Engineer: The binder, an antibody Fv, covers a mostly helical surface of Arabidopsis thaliana SWAP1 (SUPPRESSOR-OF-WHITE-APRICOT/SURP RNA-binding domain containing protein 1), where charged side chains mix with aromatic ones.

The target sequence is LPADVAMELNGVLGNLNGTKESIKSAKIWFMQRSPFAPALAEALRDRVFAMDDSDRQMHIVYLANDILFDSLQRRTNLHEFDNEALAFRPILGSMLGRIYHFPQNKEENQSRLEKILQFWASKEVFDQDTISSLEKEMKSGP

The starting design is VH: QVQLQESGPGLVKPSQTLSLTCTVSGYSFVDYHIHWVRQAPGQGLEWMGSINPRGGNTEYNQKFKDRLTISKDTSKNQVVLTMTNMDPVDTATYYCARDLFFRQYYFDYWGHGTLVTVSS VL: DIVMTQTPLSLPVTPGEPASISCRASQSVSSFLAWYQQKPGQAPRLLIYEASDRATGIPPRFSGSGYGTDFTLTINNIESEDAAYYFCQQYENFPYTFGEGTKVEIK

Modelled complex:
């Protein structure tokens, strides 16, 4: 990941808060750097592991959701994952698991993460086998 | 069943501060952002701002940012709109509306609205 | 701000026939467009989101289409209860903006 992109990412994540506009702005930035999507997705997962505040961890999940939904709208073949879905698939299970077992707001966060997985299933962001695998990894923990 | 209900004064004098309350029921208060939208008589709808009730973070339309505050009281399932320095052009029906914590910015339930008249 | 222009502003309709309302955005909003129905003295009711997805409980005679700048709400088999005010909303860019509305009336 180039040093200037990594520095920009730190700024983008520092501006995330509980507003949907801050999430949308970060998503726009991410989508403009689509060639770096695998490295950026890994950086988002790593940031979730480093955080000690589940509210801030959940903001990164909402960012991932917005990215995946935007890329779904652009998908040319519904039966194949787009670039961003491929980038997030390997890191989502551990990212979600970290939050699922985090003690702050645990029950509320567990409920929200389950709703997000059901939303991804209902909109076919990932196929059902992938959703089932993510749910199992999430519940198993880190 | 989901309900949003606006309440507050129907008449406010120019330069005074308006306070409106949106009371919600029938769903988990912290799972939905609450938005305020107003409609002047014979005019279109205008988005004013929103609050995330989980953390209290707010977002305001730039037009109102200097006089608008949105706050919450989680124990009462309430969101409060406060707008200072009211003017007759602020006469409108004020609605609260909700959108889901992680979904797009469209509103699946609205309150019935409350008319606020600003006149001397 | 993105300007949303609806046409027509008034639409007389005959029960049993289709009707269409157009909404045009001053710049692309992709598919981030919703449609609402509002009857006098009532709260707005969400009909369509993401340009074409029906909200829960909305009858199939309501459909939405379009992408980018040009969007259409179609009401097939108009019923007398469909007499109402209809308006679109974009949510691609902040601030959110609404069309001026279309009054649908039974002839």
């Amino acid at each position: 990941l180039p040093a200037d992109v990594a520095m920009e990412l730190n700024g983008v994540l520092g501006n995330l808060n509980g507003t949907k506009e801050s999430i949308k702005s970060a998503k726009i930035w991410f989508m403009q750097r689509s060639p770096f999507a695998p490295a950026l997705a890994e950086a988002l997962r790593d940031r979730v592991f480093a955080m000690d505040d589940s509210d801030r961890q959940m903001h990164i999940v909402y960012l991932a959701n917005d990215i995946l939904f935007d890329s779904l709208q652009r998908r040319t073949n519904l039966h194949e994952f787009d670039n961003e879905a491929l980038a997030f698939r390997p890191i989502l299970g551990s990212m979600l698991g970290r939050i699922y077992h985090f003690p702050q707001n645990k029950e509320e966060n567990q409920s929200r993460l389950e709703k997000i997985l059901q939303f991804w299933a209902s909109k076919e962001v990932f196929d059902q086998d992938t959703i089932s695998s993510l749910e199992k990894e999430m519940k198993s923990g880190p | 069943q989901v309900q949003l209900q606006e309440s507050g004064p129907g008449l406010v004098k120019p330069s005074q501060t308006l306070s409106l309350t949106c009371t919600v029921s029938g769903y988990s208060f912290v799972d939905y952002h609450i938005h305020w939208v107003r409609q002047a008589p014979g005019q279109g709808l205008e988005w004013m701002g929103s609050i995330n009730p989980r953390g209290g973070n707010t977002e305001y339309n730039q037009k109102f940012k200097d006089r608008l505050t949105i706050s919450k009281d989680t124990s009462k399932n309430q969101v409060v709109l406060t707008m200072t320095n009211m003017d007759p052009v602020d006469t409108a029906t004020y609605y609260c509306a909700r959108d889901l914590f992680f979904r797009q910015y469209y509103f699946d339930y609205w309150g019935h609205g409350t008319l606020v008249t600003v006149s001397s | 701000d993105i300007v949303m222009t609806q046409t027509p502003l008034s639409l007389p309709v005959t029960p049993g026939e289709p009707a269409s309302i157009s909404c045009r955005a001053s710049q692309s909003v992709s598919s981030f467009l919703a449609w609402y129905q509002q009857k006098p003295g009532q709260a707005p009711r969400l009909l369509i989101y993401e340009a074409s997805d029906r909200a829960t409980g909305i009858p199939p005679r309501f459909s939405g289409s379009g992408y980018g700048t040009d969007f259409t709400l179609t009401i097939n088999n108009i019923e007398s209860e469909d007499a109402a005010y209809y308006f679109c909303q974009q949510y691609e860019n902040f601030p959110y903006t609404f069309g001026e509305g279309t009054k649908v009336e039974i002839k």

Analyst: All structures and binding outcomes here are computational predictions, and none comes from an assay. Binder residues carry VH or VL, while unprefixed residues belong to the target. Numbering is sequential along each chain.

Engineer: How does VH E59L compare with the start?

Analyst: It comes out far behind in the prediction. The glutamate rests against T19 and E21 and hydrogen-bonds to the E21 backbone, despite their like charges. With leucine, the binder has no reliable placement, so it is only an inference that this position needs a polar group.

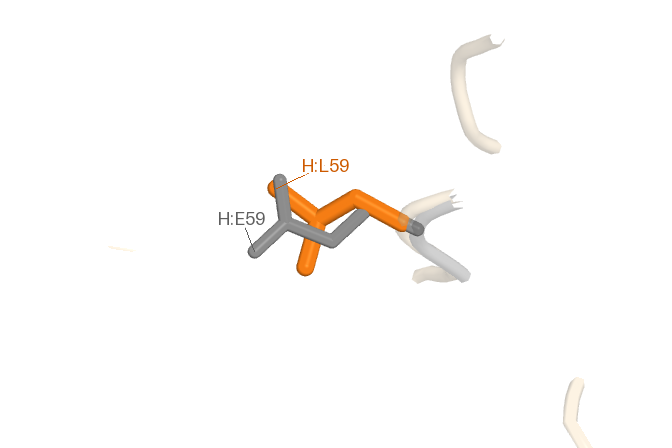
VH E59L is shown with the old binder overlaid on the new pose, the old side chain gray and the new orange, with no target residue (otherwise blue) near enough to draw. The close-ups each come from a single predicted structure, whose polar contacts are dashed; the text goes by what most predictions agree on, which may be fewer bonds.

Engineer: What about VH E59N + VL S31Q?

Analyst: Predicted affinity is essentially unchanged, so the start remains the running best. VH N59 removes the repulsion with E21 but only grazes it and T19, while VL Q31 gives up a hydrogen bond to Q73. Elsewhere, a salt bridge forms with K24 and one with K123 disappears. Gains and losses may cancel.

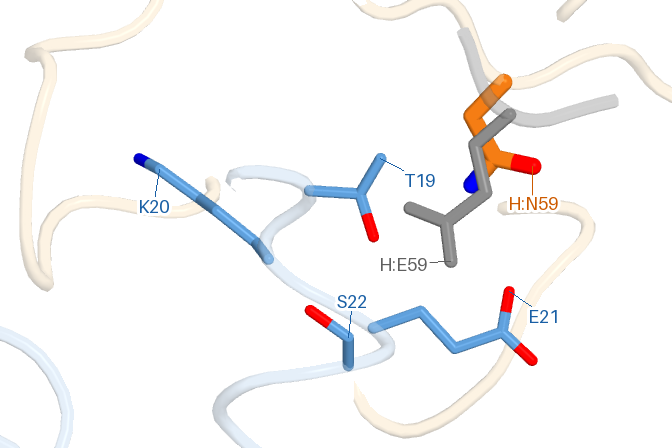
VH E59N is shown with target T19, K20, E21 and S22.

Engineer: And VH V30T + VH E59S?

Analyst: This candidate ranks far higher and becomes the running best. VH T30 turns packing against E108 into a hydrogen bond and keeps its backbone bond to R112. VH S59 hydrogen-bonds to E21 without bringing a negative charge beside it. Small hydroxyl groups plausibly suit these acidic neighbours, though neither edit can be credited alone.

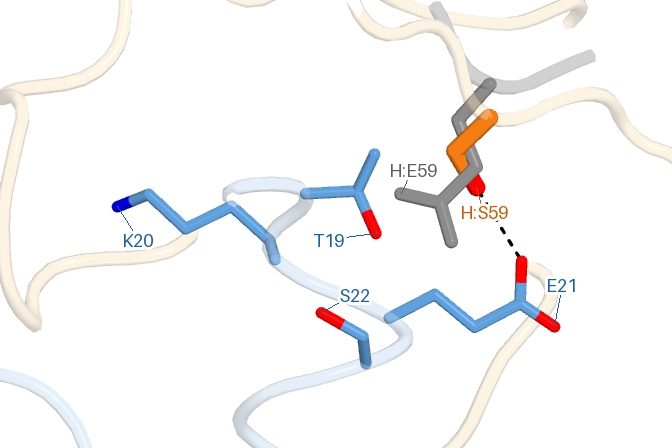
VH E59S appears with target T19, K20, E21 and S22.

Engineer: How does VH N52T + VH F101W fare?

Analyst: It ranks level with the running best and is not kept. VH T52 trades a hydrogen bond to the G18 backbone for packing against G18 and T19. VH W101 meets Y62, R112, K115 and I116, just as phenylalanine does, so the larger ring finds no new partner.

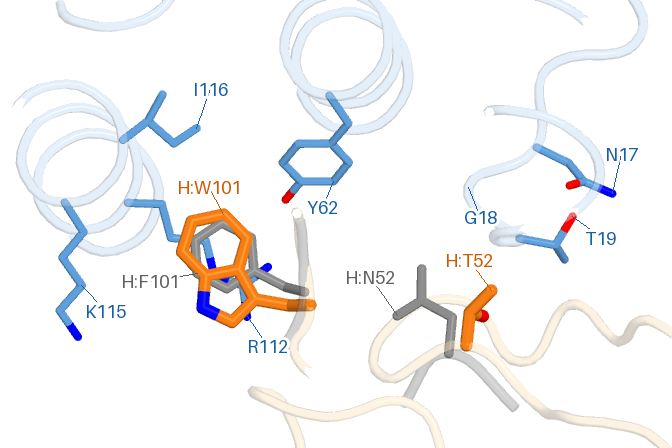
VH N52T + VH F101W is shown with target G18, T19, Y62, R112, K115 and I116.

Engineer: What happens with VH H33E + VH F102I?

Analyst: The modelled interaction gets weaker. Both new residues retain the old packing, VH E33 against K20 and VH I102 against Y62, N65, I116 and F119, and both add hydrogen bonds to K20. However, VH D31 loses its salt bridge to R112, and VH F101 leaves K115. Those losses, or the missing aromatic rings, may outweigh the gains.

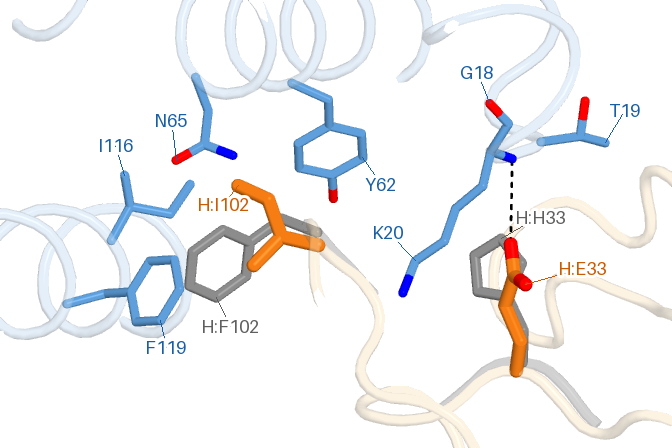
VH H33E + VH F102I appears with target K20, Y62, N65, I116 and F119.

Engineer: And VH H33W + VH R103I?

Analyst: Predicted affinity decreases sharply. VH W33 reaches beyond K20 to G18 and T19, and VH I103 adds F119 to the arginine's contact with F69. Meanwhile, the salt bridge from VL E50 to K123 disappears. The added hydrophobic bulk may fit poorly, but the contacts do not fully explain so large a drop.

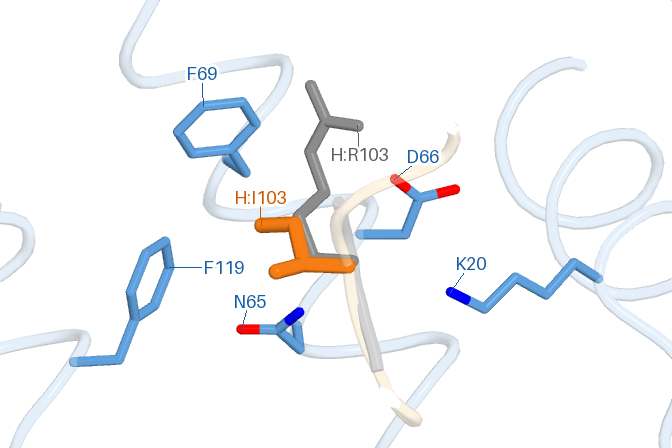
VH R103I is shown with target K20, N65, D66, F69 and F119.

Engineer: What about VH H33Y + VH R103G?

Analyst: This pair is predicted to bind better, and both edits join the running best. VH Y33 stays against K20 and adds a hydrogen bond to the backbone of G18, in a loop. VH G103 gives up F69 and only brushes N65 and D66. The tyrosine's bond may help, as may glycine's flexibility in CDR-H3, but their effects are not separated.

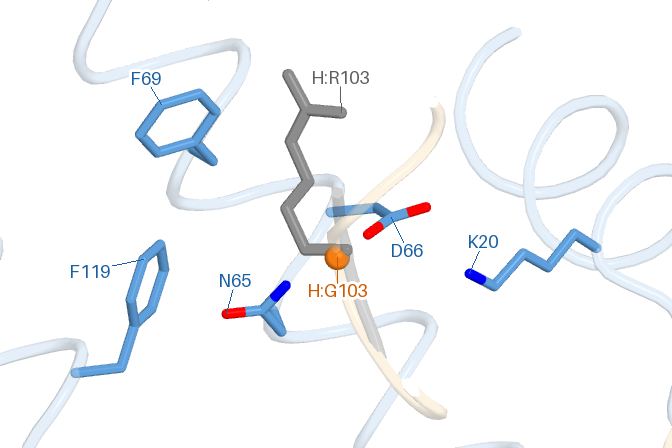
VH R103G appears with target K20, N65, D66, F69 and F119.

Engineer: Where does VH N57T + VH T58N land?

Analyst: It ranks about the same, so the running best stands. VH T57 lies against N17 and T19, replacing a hydrogen bond to the N17 backbone and contact with G18. Either residue at VH 58 hardly reaches T19. A hydrogen bond gained from VH T30 to E108 may offset one lost from VH S59 to E21.

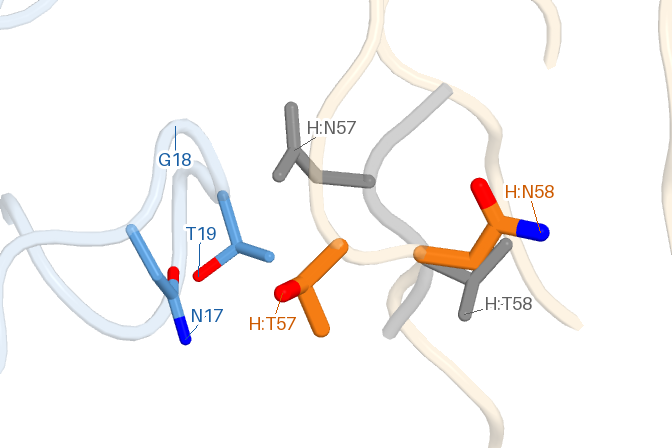
VH N57T + VH T58N is shown with target N17, G18 and T19.

Engineer: How about VH Y33H + VH L100A?

Analyst: It ranks far lower, with no dependable pose. In the running best, VH Y33 bonds to G18, and VH L100 bonds to K20 through its own backbone. Alanine could make that bond too, so the leucine side chain may support the loop's shape. The return to histidine could also contribute.

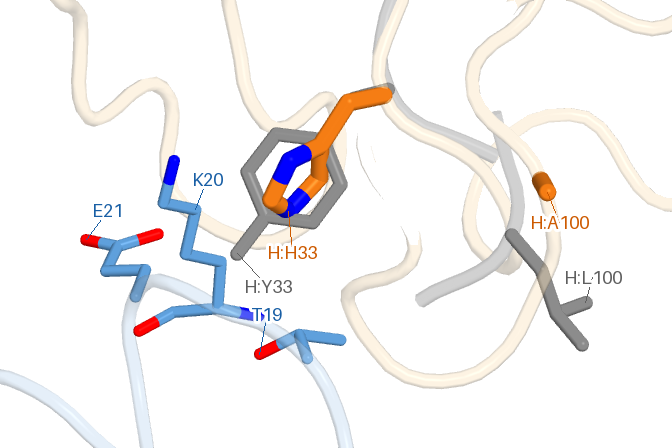
VH Y33H + VH L100A is shown with target T19, K20 and E21, the old binder overlaid on the new pose.

Engineer: And VH F102E + VL F32H?

Analyst: The modelled interaction becomes much weaker. VH E102 gains a hydrogen bond to Y62 and a salt bridge to R112, but abandons N65, I116 and F119. VL H32 still rests on F69. A carboxylate is probably a poor substitute for a ring on this largely hydrophobic patch, although the edits are not isolated.

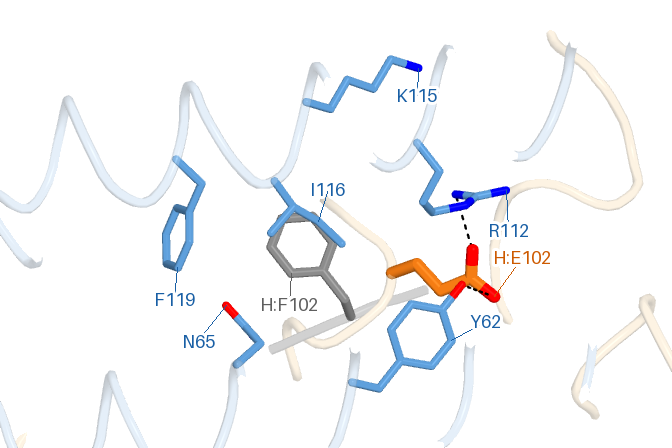
VH F102E appears with target Y62, N65, R112, I116 and F119.

Engineer: What does VH N57Q + VL F32Y do?

Analyst: Predicted affinity increases, making this the running best. VL Y32 keeps a ring against F69 and adds packing and a hydrogen bond with D70. VH Q57 lies against N17 and G18 without the former backbone bond. Tyrosine seems well matched to an aromatic residue beside an acid, but the gain belongs to the pair.

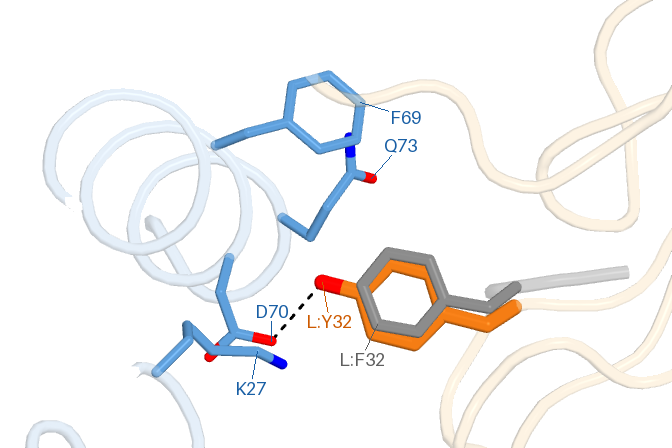
VL F32Y is shown with target K27, F69, D70 and Q73.

Engineer: How does VH Q57S + VH F102Y compare?

Analyst: It comes out even in the prediction and is not carried forward. VH S57 exchanges the glutamine's packing for a hydrogen bond to the N17 backbone. VH Y102 loses N65 but still covers Y62, I116 and F119, suggesting that the patch accepts either ring.

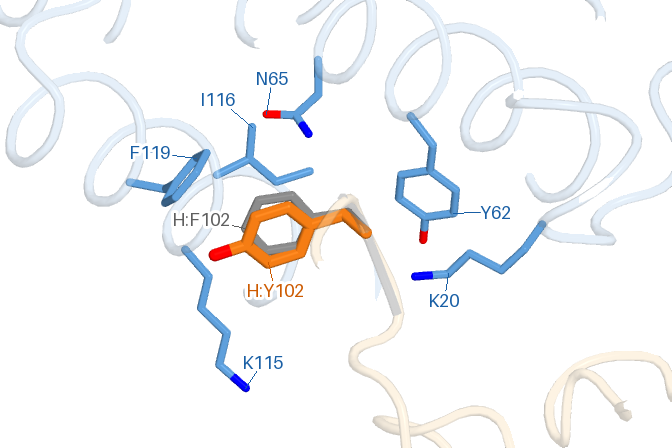
VH F102Y appears with target Y62, N65, I116 and F119.

Engineer: What about VL N93Y + VL F94N?

Analyst: This candidate is predicted to bind worse. VL F94 lies against K20, E21 and K24, whereas asparagine scarcely reaches E21. VL 93 stays peripheral, skimming K24 in place of I28. Losing the ring's cover over those long charged side chains is a plausible cause, though both positions change together.

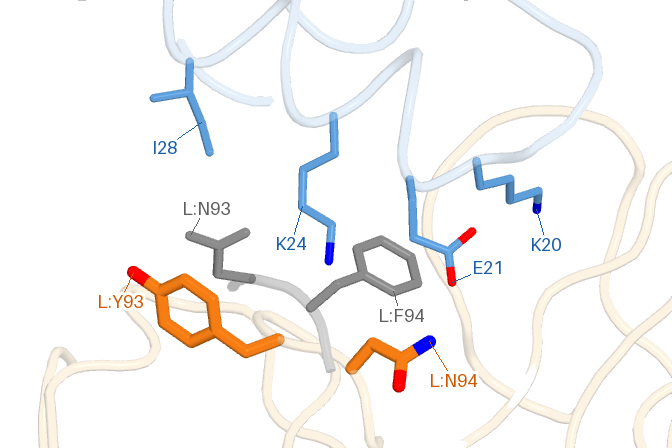
VL N93Y + VL F94N is shown with target K20, E21, K24 and I28.

Engineer: And VH G103L + VL N93V?

Analyst: It falls behind in the prediction. VH L103 keeps the backbone bond to K20 that glycine makes in the running best and adds contact with D66, F69 and F119. VL V93 loses a faint contact with I28. Elsewhere, VH S59 lets go of T19 and E21, and VH F102 of N65, so the extra bulk may shift the binder.

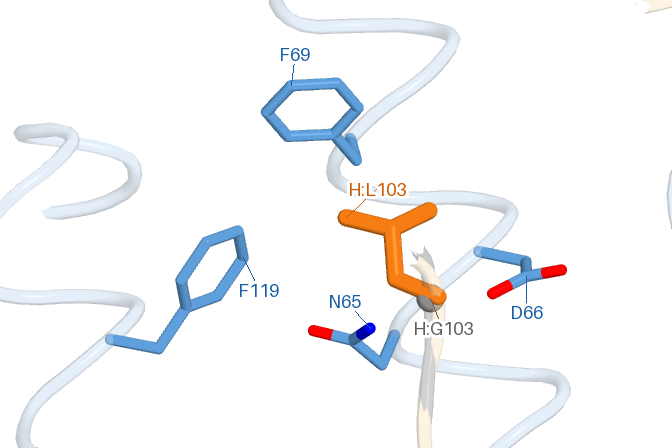
VH G103L appears with target N65, D66, F69 and F119.

Engineer: Which candidate ranks highest overall?

Analyst: The one carrying VH V30T + VH H33Y + VH N57Q + VH E59S + VH R103G + VL F32Y. It is predicted to bind far better than the start, and its interface is modelled with confidence.

Its sequence is VH: QVQLQESGPGLVKPSQTLSLTCTVSGYSFTDYYIHWVRQAPGQGLEWMGSINPRGGQTSYNQKFKDRLTISKDTSKNQVVLTMTNMDPVDTATYYCARDLFFGQYYFDYWGHGTLVTVSS VL: DIVMTQTPLSLPVTPGEPASISCRASQSVSSYLAWYQQKPGQAPRLLIYEASDRATGIPPRFSGSGYGTDFTLTINNIESEDAAYYFCQQYENFPYTFGEGTKVEIK

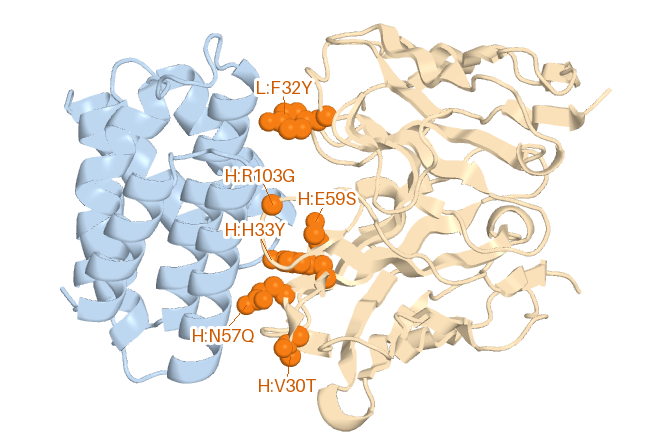
The whole final complex is shown with the target pale blue, the binder pale orange and side chains that differ from the start as orange spheres.

Engineer: What does this target want from a binder?

Analyst: The predictions favor aromatic rings at VH 101 and VH 102, which together cover Y62, I116 and F119, and at VL 94 against K20, E21 and K24. K20 is a hub, held by a salt bridge from VH D99 and backbone bonds from VH L100 and VH G103. Charges also pair VH D31 with R112 and K115, and VH R54 with D55 and E108, though no candidate varies these charged binder residues.

Around that core, the favored side chains offer hydroxyls: tyrosine at VH 33 and VL 32, threonine at VH 30 and serine at VH 59. Glycine suits VH 103, and VH 57 appears to accept several polar residues. The predictions disfavor leucine at VH 59, bulky aliphatic residues at VH 103, glutamate or tryptophan at VH 33, alanine at VH 100, and removing the ring at VH 102 or VL 94. Apart from leucine at VH 59, these preferences are all inferred from paired edits.